The starting design was a 113-residue nanobody modelled against deoxyuridine 5'-triphosphate nucleotidohydrolase (dUTPase), which it met with all three CDRs and part of its framework.

Target sequence: MKVKIINRSDFELPKYETSQSAGVDLKANIKEPIHLESLERCLVKTGLFIELPFGVEAQVRPRSGLALKKGITVLNSPGTIDADYRGEIGVILVNLSKETFTINSGDRIAQLVLAQHEQAEWQEEDTLTETQRGEGGFGSTGQ

Starting nanobody: QVQLQESGGGLVQAGGSLRLSCAASGNIDLLYIMGWYRQAPGKEREFVAAINWDGLAAYADSVKGRFTISRDNAKNTVYLQMNSLKPEDTAVYYCASLTIAYWGQGTQVTVSS

Predicted starting complex, target first:
């Protein structure tokens, strides 16, 4: 899908690594290295601003390899970027290891994943359509 | 793939305690960092606590000293012991894998005054 983006970072636009990648890597865009001590957290700016299509949200997710190998994960919940958000994309990192982790500008610190969402338009009914699976639990017509 | 099942929620008086459990299954590499989030009505979901495989834990400032996260790796279960509960702790509590950003269905905790 097409997504408008303003890039105020020192880096190229994020790219999907493969045609099957679910997300793009977000890079830290910071003036000085951040030394994240054990159990500390910090907000890391990306220099990126997006305008999502209607019905689309963006989720900031940890890089699983960084989480597994370095104990670095993202505290931002999924769905932190709604279609009406115009602020800078930020990543809240926490160090769940005993080692200090250094964040340099340009480091890949998180993933951004786009997701479509739907709002229900309720159609109130007294009965629902039968299905193959429904005959066992939903009062088969020949009951 | 990962499955998370929360339990232990309920109604409790202010000053009381509850222990939440999260039974996890699936690929163990995806369960390395586990945690709890909560969402009160009309508020955004917030971080509560996280714990790595080795037992190193981090907490939100609002729960430090009152809540303790722990895990039993033999049972693939994560616990949240909540003491000195306050009405503002009322929320739906979600178990999560913070290795892959996956959440369970949640369990309701209601703290009455």
């Amino acid at each position: 899908m097409k997504v408008k983006i303003i890039n105020r970072s020192d880096f190229e636009l994020p790219k999907y690594e493969t045609s099957q990648s679910a997300g793009v890597d977000l890079k830290a865009n910071i003036k000085e290295p951040i030394h994240l001590e054990s159990l500390e957290r910090c907000l890391v700016k990306t220099g990126l601003f997006i305008e999502l299509p209607f019905g689309v949200e963006a989720q900031v997710r940890p890089r699983s390899g960084l989480a597994l190998k370095k104990g670095i994960t993202v505290l931002n919940s999924p769905g932190t970027i709604d279609a009406d958000y115009r602020g800078e994309i930020g990543v809240i990192l926490v160090n769940l290891s005993k080692e200090t982790f250094t964040i340099n500008s340009g480091d890949r610190i998180a993933q951004l994943v786009l997701a479509q969402h739907e709002q229900a338009e309720w159609q109130e009914e007294d009965t629902l359509t039968e299905t193959q699976r429904g005959e066992g639990g939903f009062g088969s017509t020949g009951q | 793939q990962v499955q998370l099942q929360e339990s232990g929620g309920g109604l409790v008086q202010a000053g009381g305690s509850l222990r939440l459990s999260c039974a996890a299954s699936g690929n163990i590499d995806l369960l390395y960092i586990m945690g709890w989030y909560r969402q009160a009505p009309g508020k955004e979901r917030e971080f509560v606590a996280a714990i790595n495989w080795d037992g190193l834990a981090a907490y939100a400032d609002s729960v430090k000293g009152r809540f303790t996260i722990s895990r039993d790796n033999a049972k693939n279960t994560v616990y949240l012991q909540m003491n000195s509960l306050k009405p503002e702790d009322t929320a739906v509590y979600y178990c999560a894998s913070l290795t892959i950003a996956y959440w369970g269905q949640g369990t309701q905790v209601t703290v009455s005054s």

Residues are numbered sequentially along each chain, without an antibody numbering scheme. All structures and binding changes here were computed, and none was measured.

In CDR1, Asp29 and Tyr32 lay against the target's helical Leu68, and Ile33 against its Ala67, Gly71, Thr73 and Leu96. CDR2 reached the target's Leu39, Arg41, Leu96 and Ser97, while CDR3 met its Arg61, Pro62 and Thr73. Framework residues Tyr37, Phe47 and Trp103 covered the target loop from Leu75 to Pro78. Each mutant was made from the incumbent, the best design up to that point, and compared with it.

The first mutant combined Asp29Glu in CDR1 with Ala101Tyr in CDR3. Asp29 had touched the target's Leu68, and Ala101 its Arg61 and Pro62. Predicted affinity increased greatly, and this became the incumbent. Glu29 stayed on Leu68, while Tyr101 spanned the target's Gln59, Arg61 and Pro78. Framework Arg45 also gained a backbone hydrogen bond to the target's Ser77 and contact with Pro78. The ring probably covered surface that a methyl group could not reach, though neither mutation was tested alone.

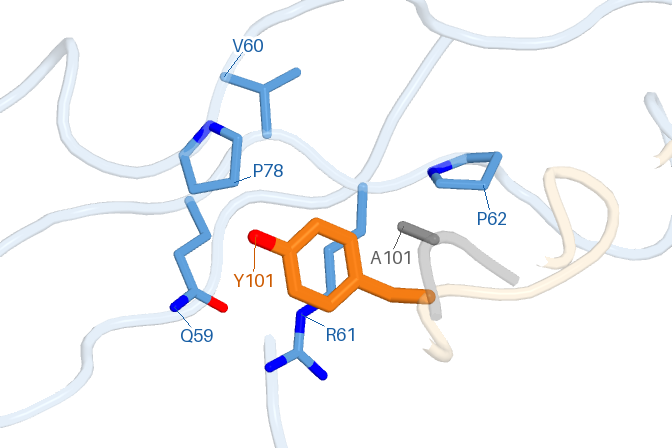
Ala101Tyr beside the target's Gln59, Arg61, Pro62 and Pro78, with the old side chain gray, the new one orange and target residues blue. The close-ups each come from a single predicted structure, whose polar contacts are dashed; the description keeps to bonds found in a majority of the models.

Ile100Ala and Tyr101Glu changed adjacent CDR3 residues. Ile100 had grazed the target's Pro62 and Ser64, and Tyr101 had covered its Gln59, Arg61 and Pro78. For modelled binding, the pair was strongly detrimental. Ala100 made no lasting contact. Glu101 kept Arg61 and hydrogen-bonded to the target's Ser77, while the binder's Arg45 lost its bond to that serine and Tyr37 came against it. A carboxylate near an arginine looks attractive, but apparently did not repay the loss of two large side chains.

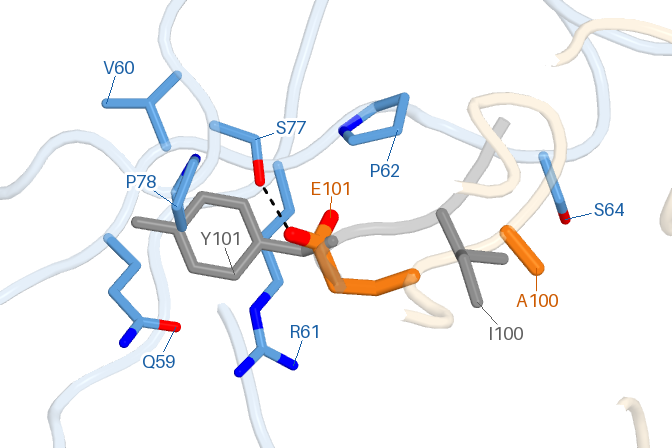
Tyr101Glu and Ile100Ala with the target's Gln59, Arg61, Pro62, Ser64, Ser77 and Pro78.

Ala58Val was examined in CDR2, where the alanine only brushed the target's Leu39, Val94 and Leu96. Predicted binding was enhanced, and the mutation was carried forward. Val58 sat firmly against those same residues, so its extra methyl groups probably filled slack in a hydrophobic patch.

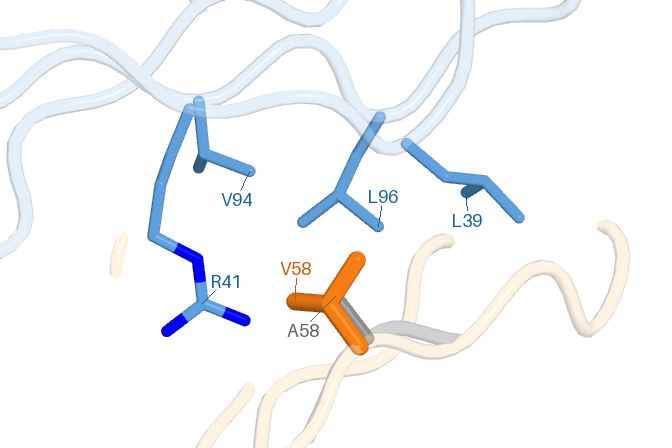
Ala58Val among the target's Leu39, Arg41, Val94 and Leu96.

Ala57Thr in CDR2 came with Thr99Ala in CDR3. Ala57 had lightly touched the target's Leu39 and Leu96, and Thr99 its Pro62, Ser64, Ala67 and Leu68. The mutant was predicted to be much less able to bind. Both new residues kept those faint contacts, but the binder's Glu29 and Tyr32 came off Leu68. One or both mutations may have shifted CDR1 indirectly.

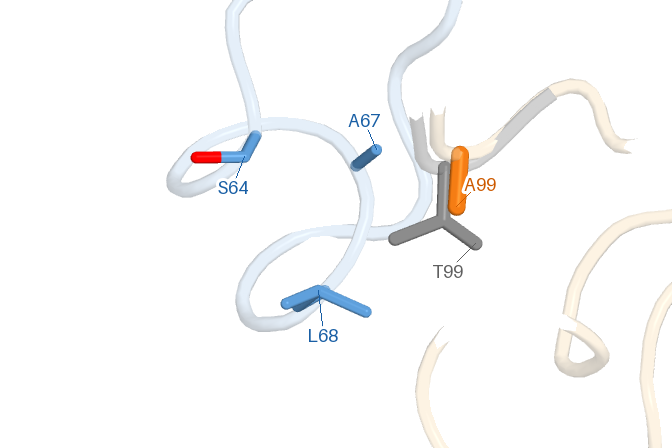
Thr99Ala near the target's Ser64, Ala67 and Leu68.

Tyr32Val and Tyr101Ile replaced the rings resting on the target's Leu68 and on its Gln59, Arg61 and Pro78, respectively. Computed affinity fell sharply. The model could not place the mutant reliably, so its contacts were unknown. Short, branched side chains may have been unable to cover the same surface.

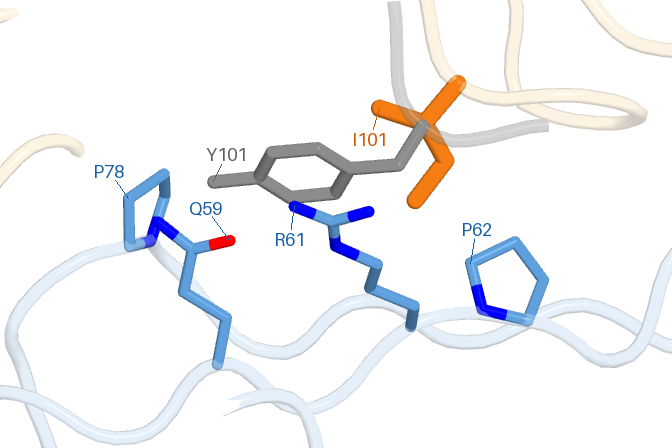
Tyr101Ile, overlaid on the earlier design's pose, with the target's Gln59, Arg61, Pro62 and Pro78.

Val58Thr and Tyr101Arg altered the valine on the target's Leu39, Val94 and Leu96 and the tyrosine on its Gln59, Arg61 and Pro78. The combination was predicted to be highly detrimental, and no dependable binding mode emerged. Threonine would bring a hydroxyl into a greasy patch, and arginine a like charge beside Arg61. Either could have been responsible.

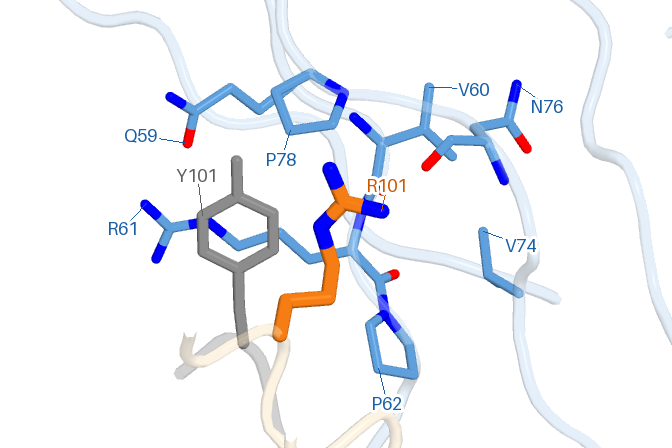
Tyr101Arg, overlaid on the earlier design's pose, near the target's Gln59, Arg61, Pro62 and Pro78.

Ile28Lys and Leu30Glu were examined at CDR1 positions that had no persistent contact with the target. Modelled binding was enhanced, and both mutations joined the incumbent. The new residues also stayed clear of the target, while the binder's Tyr101 traded the target's Pro78 for Pro62. These contacts did not explain the gain, although charged side chains may have suited solvent-facing positions better than hydrophobic ones.

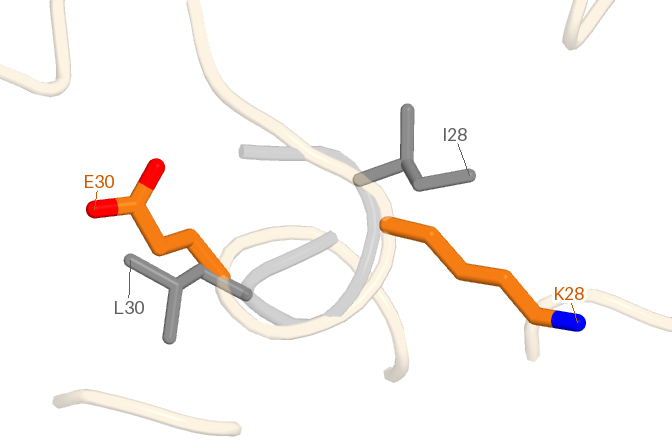
Ile28Lys and Leu30Glu, with no target residue close enough to be drawn.

Tyr59Asp in CDR2 was paired with Leu98Ala in CDR3. Tyr59 had made a backbone hydrogen bond to the target's Arg41, and Leu98 both a backbone bond and close contact with its Thr73. The mutations were expected to leave the nanobody far less able to bind. All those interactions survived, so the contacts offered no explanation. Lost side-chain bulk or the new charge may have mattered.

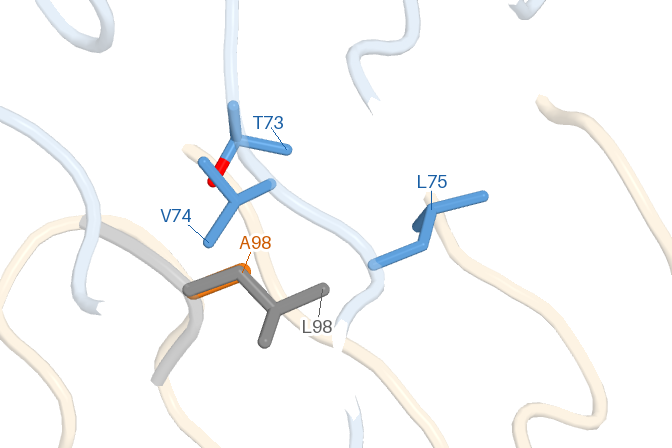
Leu98Ala beside the target's Thr73, Val74 and Leu75.

Leu56Ile and Tyr101Trp were conservative mutations. Leu56 in CDR2 had lain against the target's Leu39, Leu96 and Ser97, and Tyr101 against its Gln59, Arg61 and Pro62. Predicted affinity decreased. Ile56 kept the leucine's partners and added the target's Lys98, while Trp101 kept Arg61 and Pro62 but exchanged Gln59 for Pro78. The larger ring or the altered branching may have fitted less well, despite the added reach.

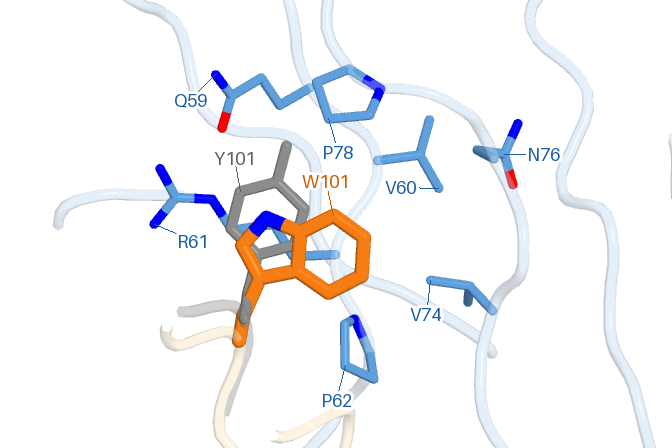
Tyr101Trp with the target's Gln59, Arg61, Pro62 and Pro78.

Ile33Phe and Leu98Tyr put rings at two aliphatic positions. Ile33 had nestled among the target's Ala67, Gly71, Thr73 and Leu96, and Leu98 had also met Thr73. As far as computed binding went, the pair was severely detrimental, and the mutant's placement was uncertain. Two rings converging on Thr73 may have overcrowded the site.

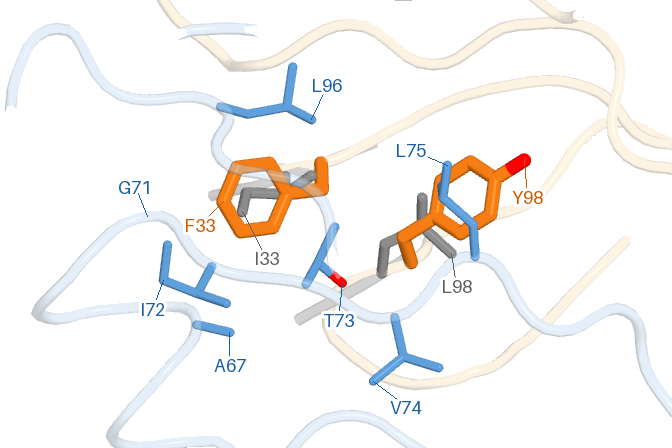
Ile33Phe and Leu98Tyr near the target's Ala67, Gly71, Thr73, Leu75 and Leu96.

Leu56Phe was examined with Tyr101Lys. The leucine had contacted the target's Leu39, Leu96 and Ser97, and the tyrosine its Gln59, Arg61 and Pro62. Predicted binding was greatly diminished, with no trustworthy structure for the complex. Lysine gave up the ring and would bring positive charge toward Arg61, though the bulkier Phe56 could have contributed too.

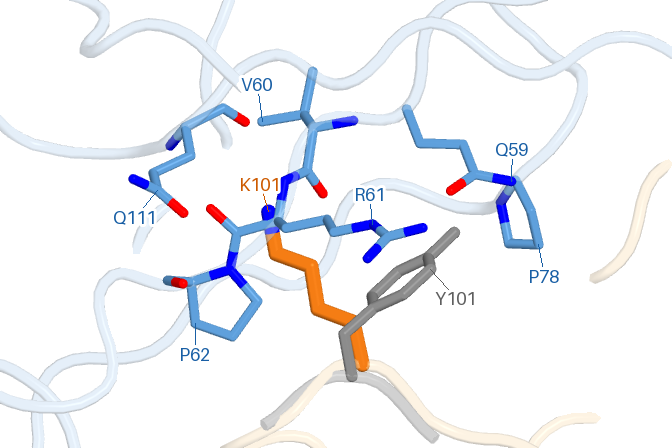
Tyr101Lys, overlaid on the earlier design's pose, by the target's Gln59, Arg61, Pro62 and Pro78.

Ala50Ser added a hydroxyl to a CDR2 residue that just skimmed the target's Leu96. This alone was predicted to leave the nanobody much less able to bind, and the model found no convincing orientation for it. The position may be too enclosed and nonpolar to accept even a small polar group.

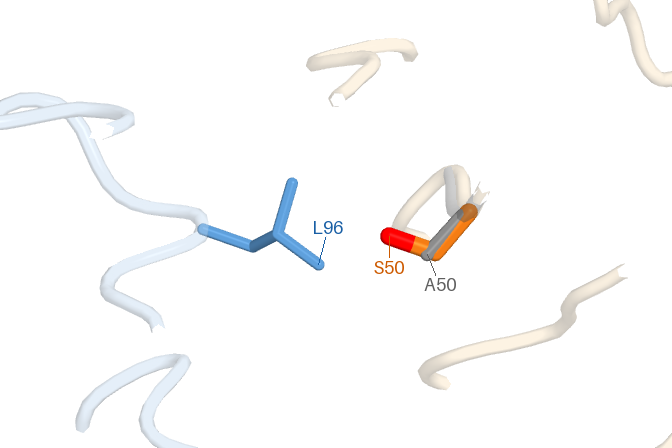
Ala50Ser, overlaid on the earlier design's pose, beside the target's Leu96.

Ala50His and Leu98Ser replaced the alanine near the target's Leu96 and the leucine on its Thr73. Modelled affinity dropped steeply, and the docking was unreliable. Histidine, like serine before it, would add polarity beside Leu96, while Ser98 would remove hydrophobic bulk. Their effects could not be separated.

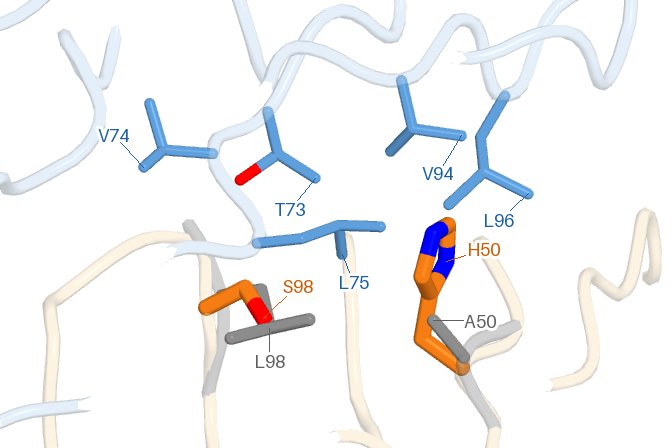
Leu98Ser and Ala50His, overlaid on the earlier design's pose, with the target's Thr73, Leu75, Val94 and Leu96.

Glu29Ile and Ile33Tyr both fell in CDR1, where Glu29 touched the target's Leu68 and Ile33 its Ala67, Gly71, Thr73 and Leu96. For predicted binding they were very detrimental, and no well-defined complex formed in the model. As with phenylalanine, a ring at 33 may not have fitted, but a role for Ile29 could not be excluded.

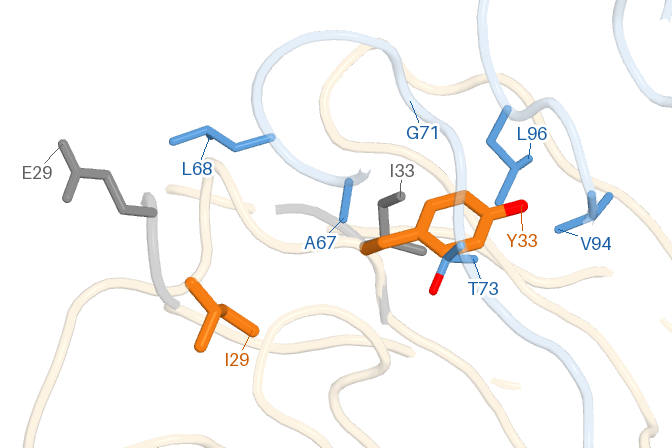
Ile33Tyr and Glu29Ile, overlaid on the earlier design's pose, near the target's Ala67, Leu68, Gly71, Thr73 and Leu96.

Tyr32Asn and Ile33Val were examined together, shrinking the side chain on the target's Leu68 and the one among its Ala67, Gly71, Thr73 and Leu96. Computed binding was heavily diminished, and the mutant's position was again in doubt. CDR1 probably offered too little nonpolar surface to the target's helix and its surroundings.

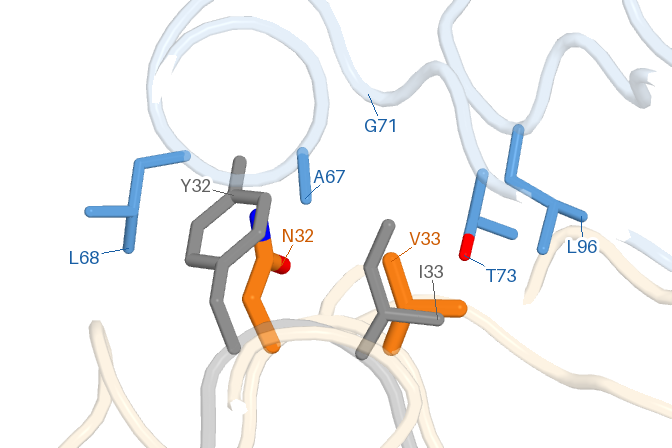
Ile33Val and Tyr32Asn with the target's Ala67, Leu68, Gly71, Thr73 and Leu96.

Ala57Tyr accompanied Tyr101Ile. Ala57 had been in slight contact with the target's Leu39 and Leu96, while Tyr101 had rested on its Gln59, Arg61 and Pro62. The mutant was expected to be far less able to bind. Tyr57 engaged no more closely than alanine, and Ile101 retained only Pro62, although the binder's Leu56 picked up the target's Lys98. Losing Gln59 and Arg61 seemed the likelier cause.

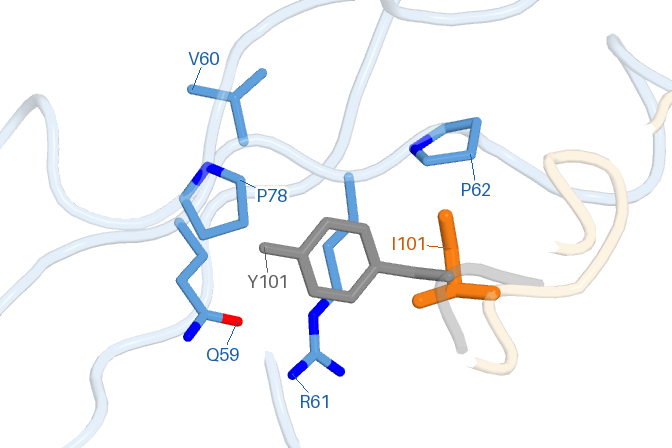
Tyr101Ile next to the target's Gln59, Arg61, Pro62 and Pro78.

Tyr59Phe removed the hydroxyl from the residue with a backbone hydrogen bond to the target's Arg41. Predicted affinity roughly matched the incumbent's, and the tyrosine was retained. The bond persisted, the binder's Leu56 swapped the target's Leu39 for Lys98, and its Thr99 settled against the target's Ala67. The hydroxyl appeared dispensable as long as the ring remained.

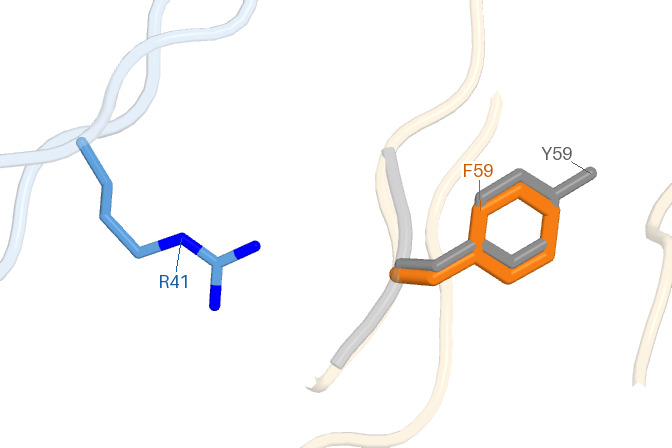
Tyr59Phe beside the target's Arg41.

Tyr101Met put a flexible chain in place of the ring on the target's Gln59, Arg61 and Pro62. For modelled binding, it was strongly detrimental. Met101 kept Arg61 and Pro62 and reached the target's Val74, but lost Gln59. As a lone mutation, it showed that the tyrosine itself mattered to the prediction, perhaps through its flat, rigid shape and its reach to Gln59, which no other residue at 101 was seen to contact.

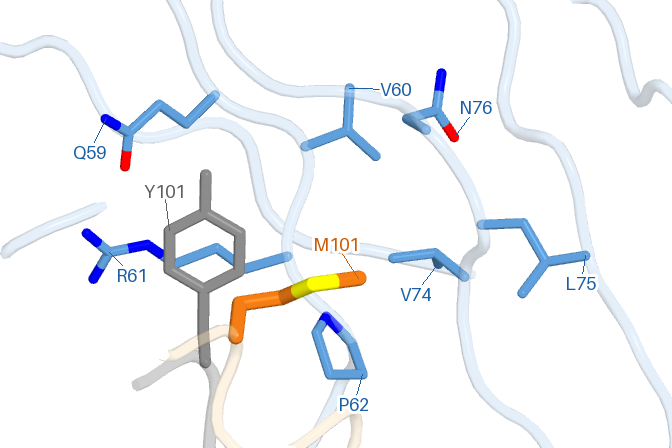
Tyr101Met with the target's Gln59, Arg61, Pro62 and Val74.

The best design overall carried Ile28Lys, Asp29Glu, Leu30Glu, Ala58Val and Ala101Tyr. It was predicted to bind far better than the starting nanobody, and its interface was modelled with confidence.

Final nanobody: QVQLQESGGGLVQAGGSLRLSCAASGNKEELYIMGWYRQAPGKEREFVAAINWDGLAVYADSVKGRFTISRDNAKNTVYLQMNSLKPEDTAVYYCASLTIYYWGQGTQVTVSS

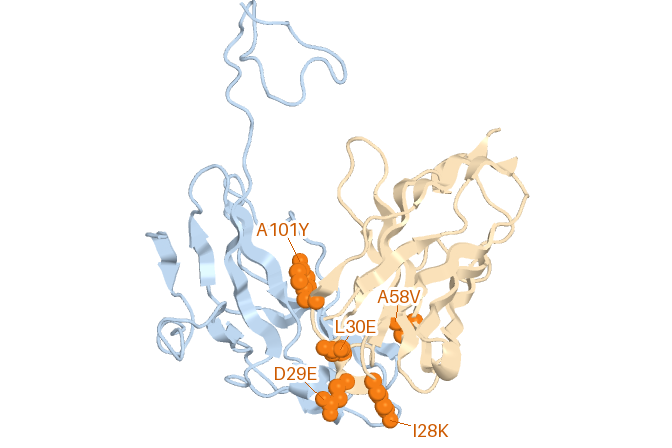
The whole final complex, with the target pale blue, the binder pale orange and side chains that differ from the start as orange spheres.

Against this target, the predictions favor a binder with tyrosine at 101 across the target's Gln59, Arg61 and Pro62, and valine at 58 on its Leu39, Val94 and Leu96 patch. Alanine is favored at 50, beside the target's Leu96. These preferences have the firmest support, because each position was also mutated alone. Paired mutations suggest keeping the binder's Tyr32 on the target's Leu68, medium-sized aliphatic Ile33 and Leu98 around its Thr73, and Leu56 by its Leu96. Position 59, with its backbone bond to the target's Arg41, accepts tyrosine or phenylalanine, and the non-contacting positions 28 and 30 suit lysine and glutamate as a pair.

The modelled interface also rests on binder residues that were never varied: Asn52 bonds to the backbone of the target's Leu96, and framework Tyr37, Arg45, Phe47 and Trp103 hold its Leu75 to Pro78 loop. The predictions argue against polar groups at 50 and charged or aliphatic replacements at 101 and, less directly, against rings at 33 or a shrunken side chain at 32 or 98. Light contact is no guarantee that a position is free to change, as the binder's Ala50 showed.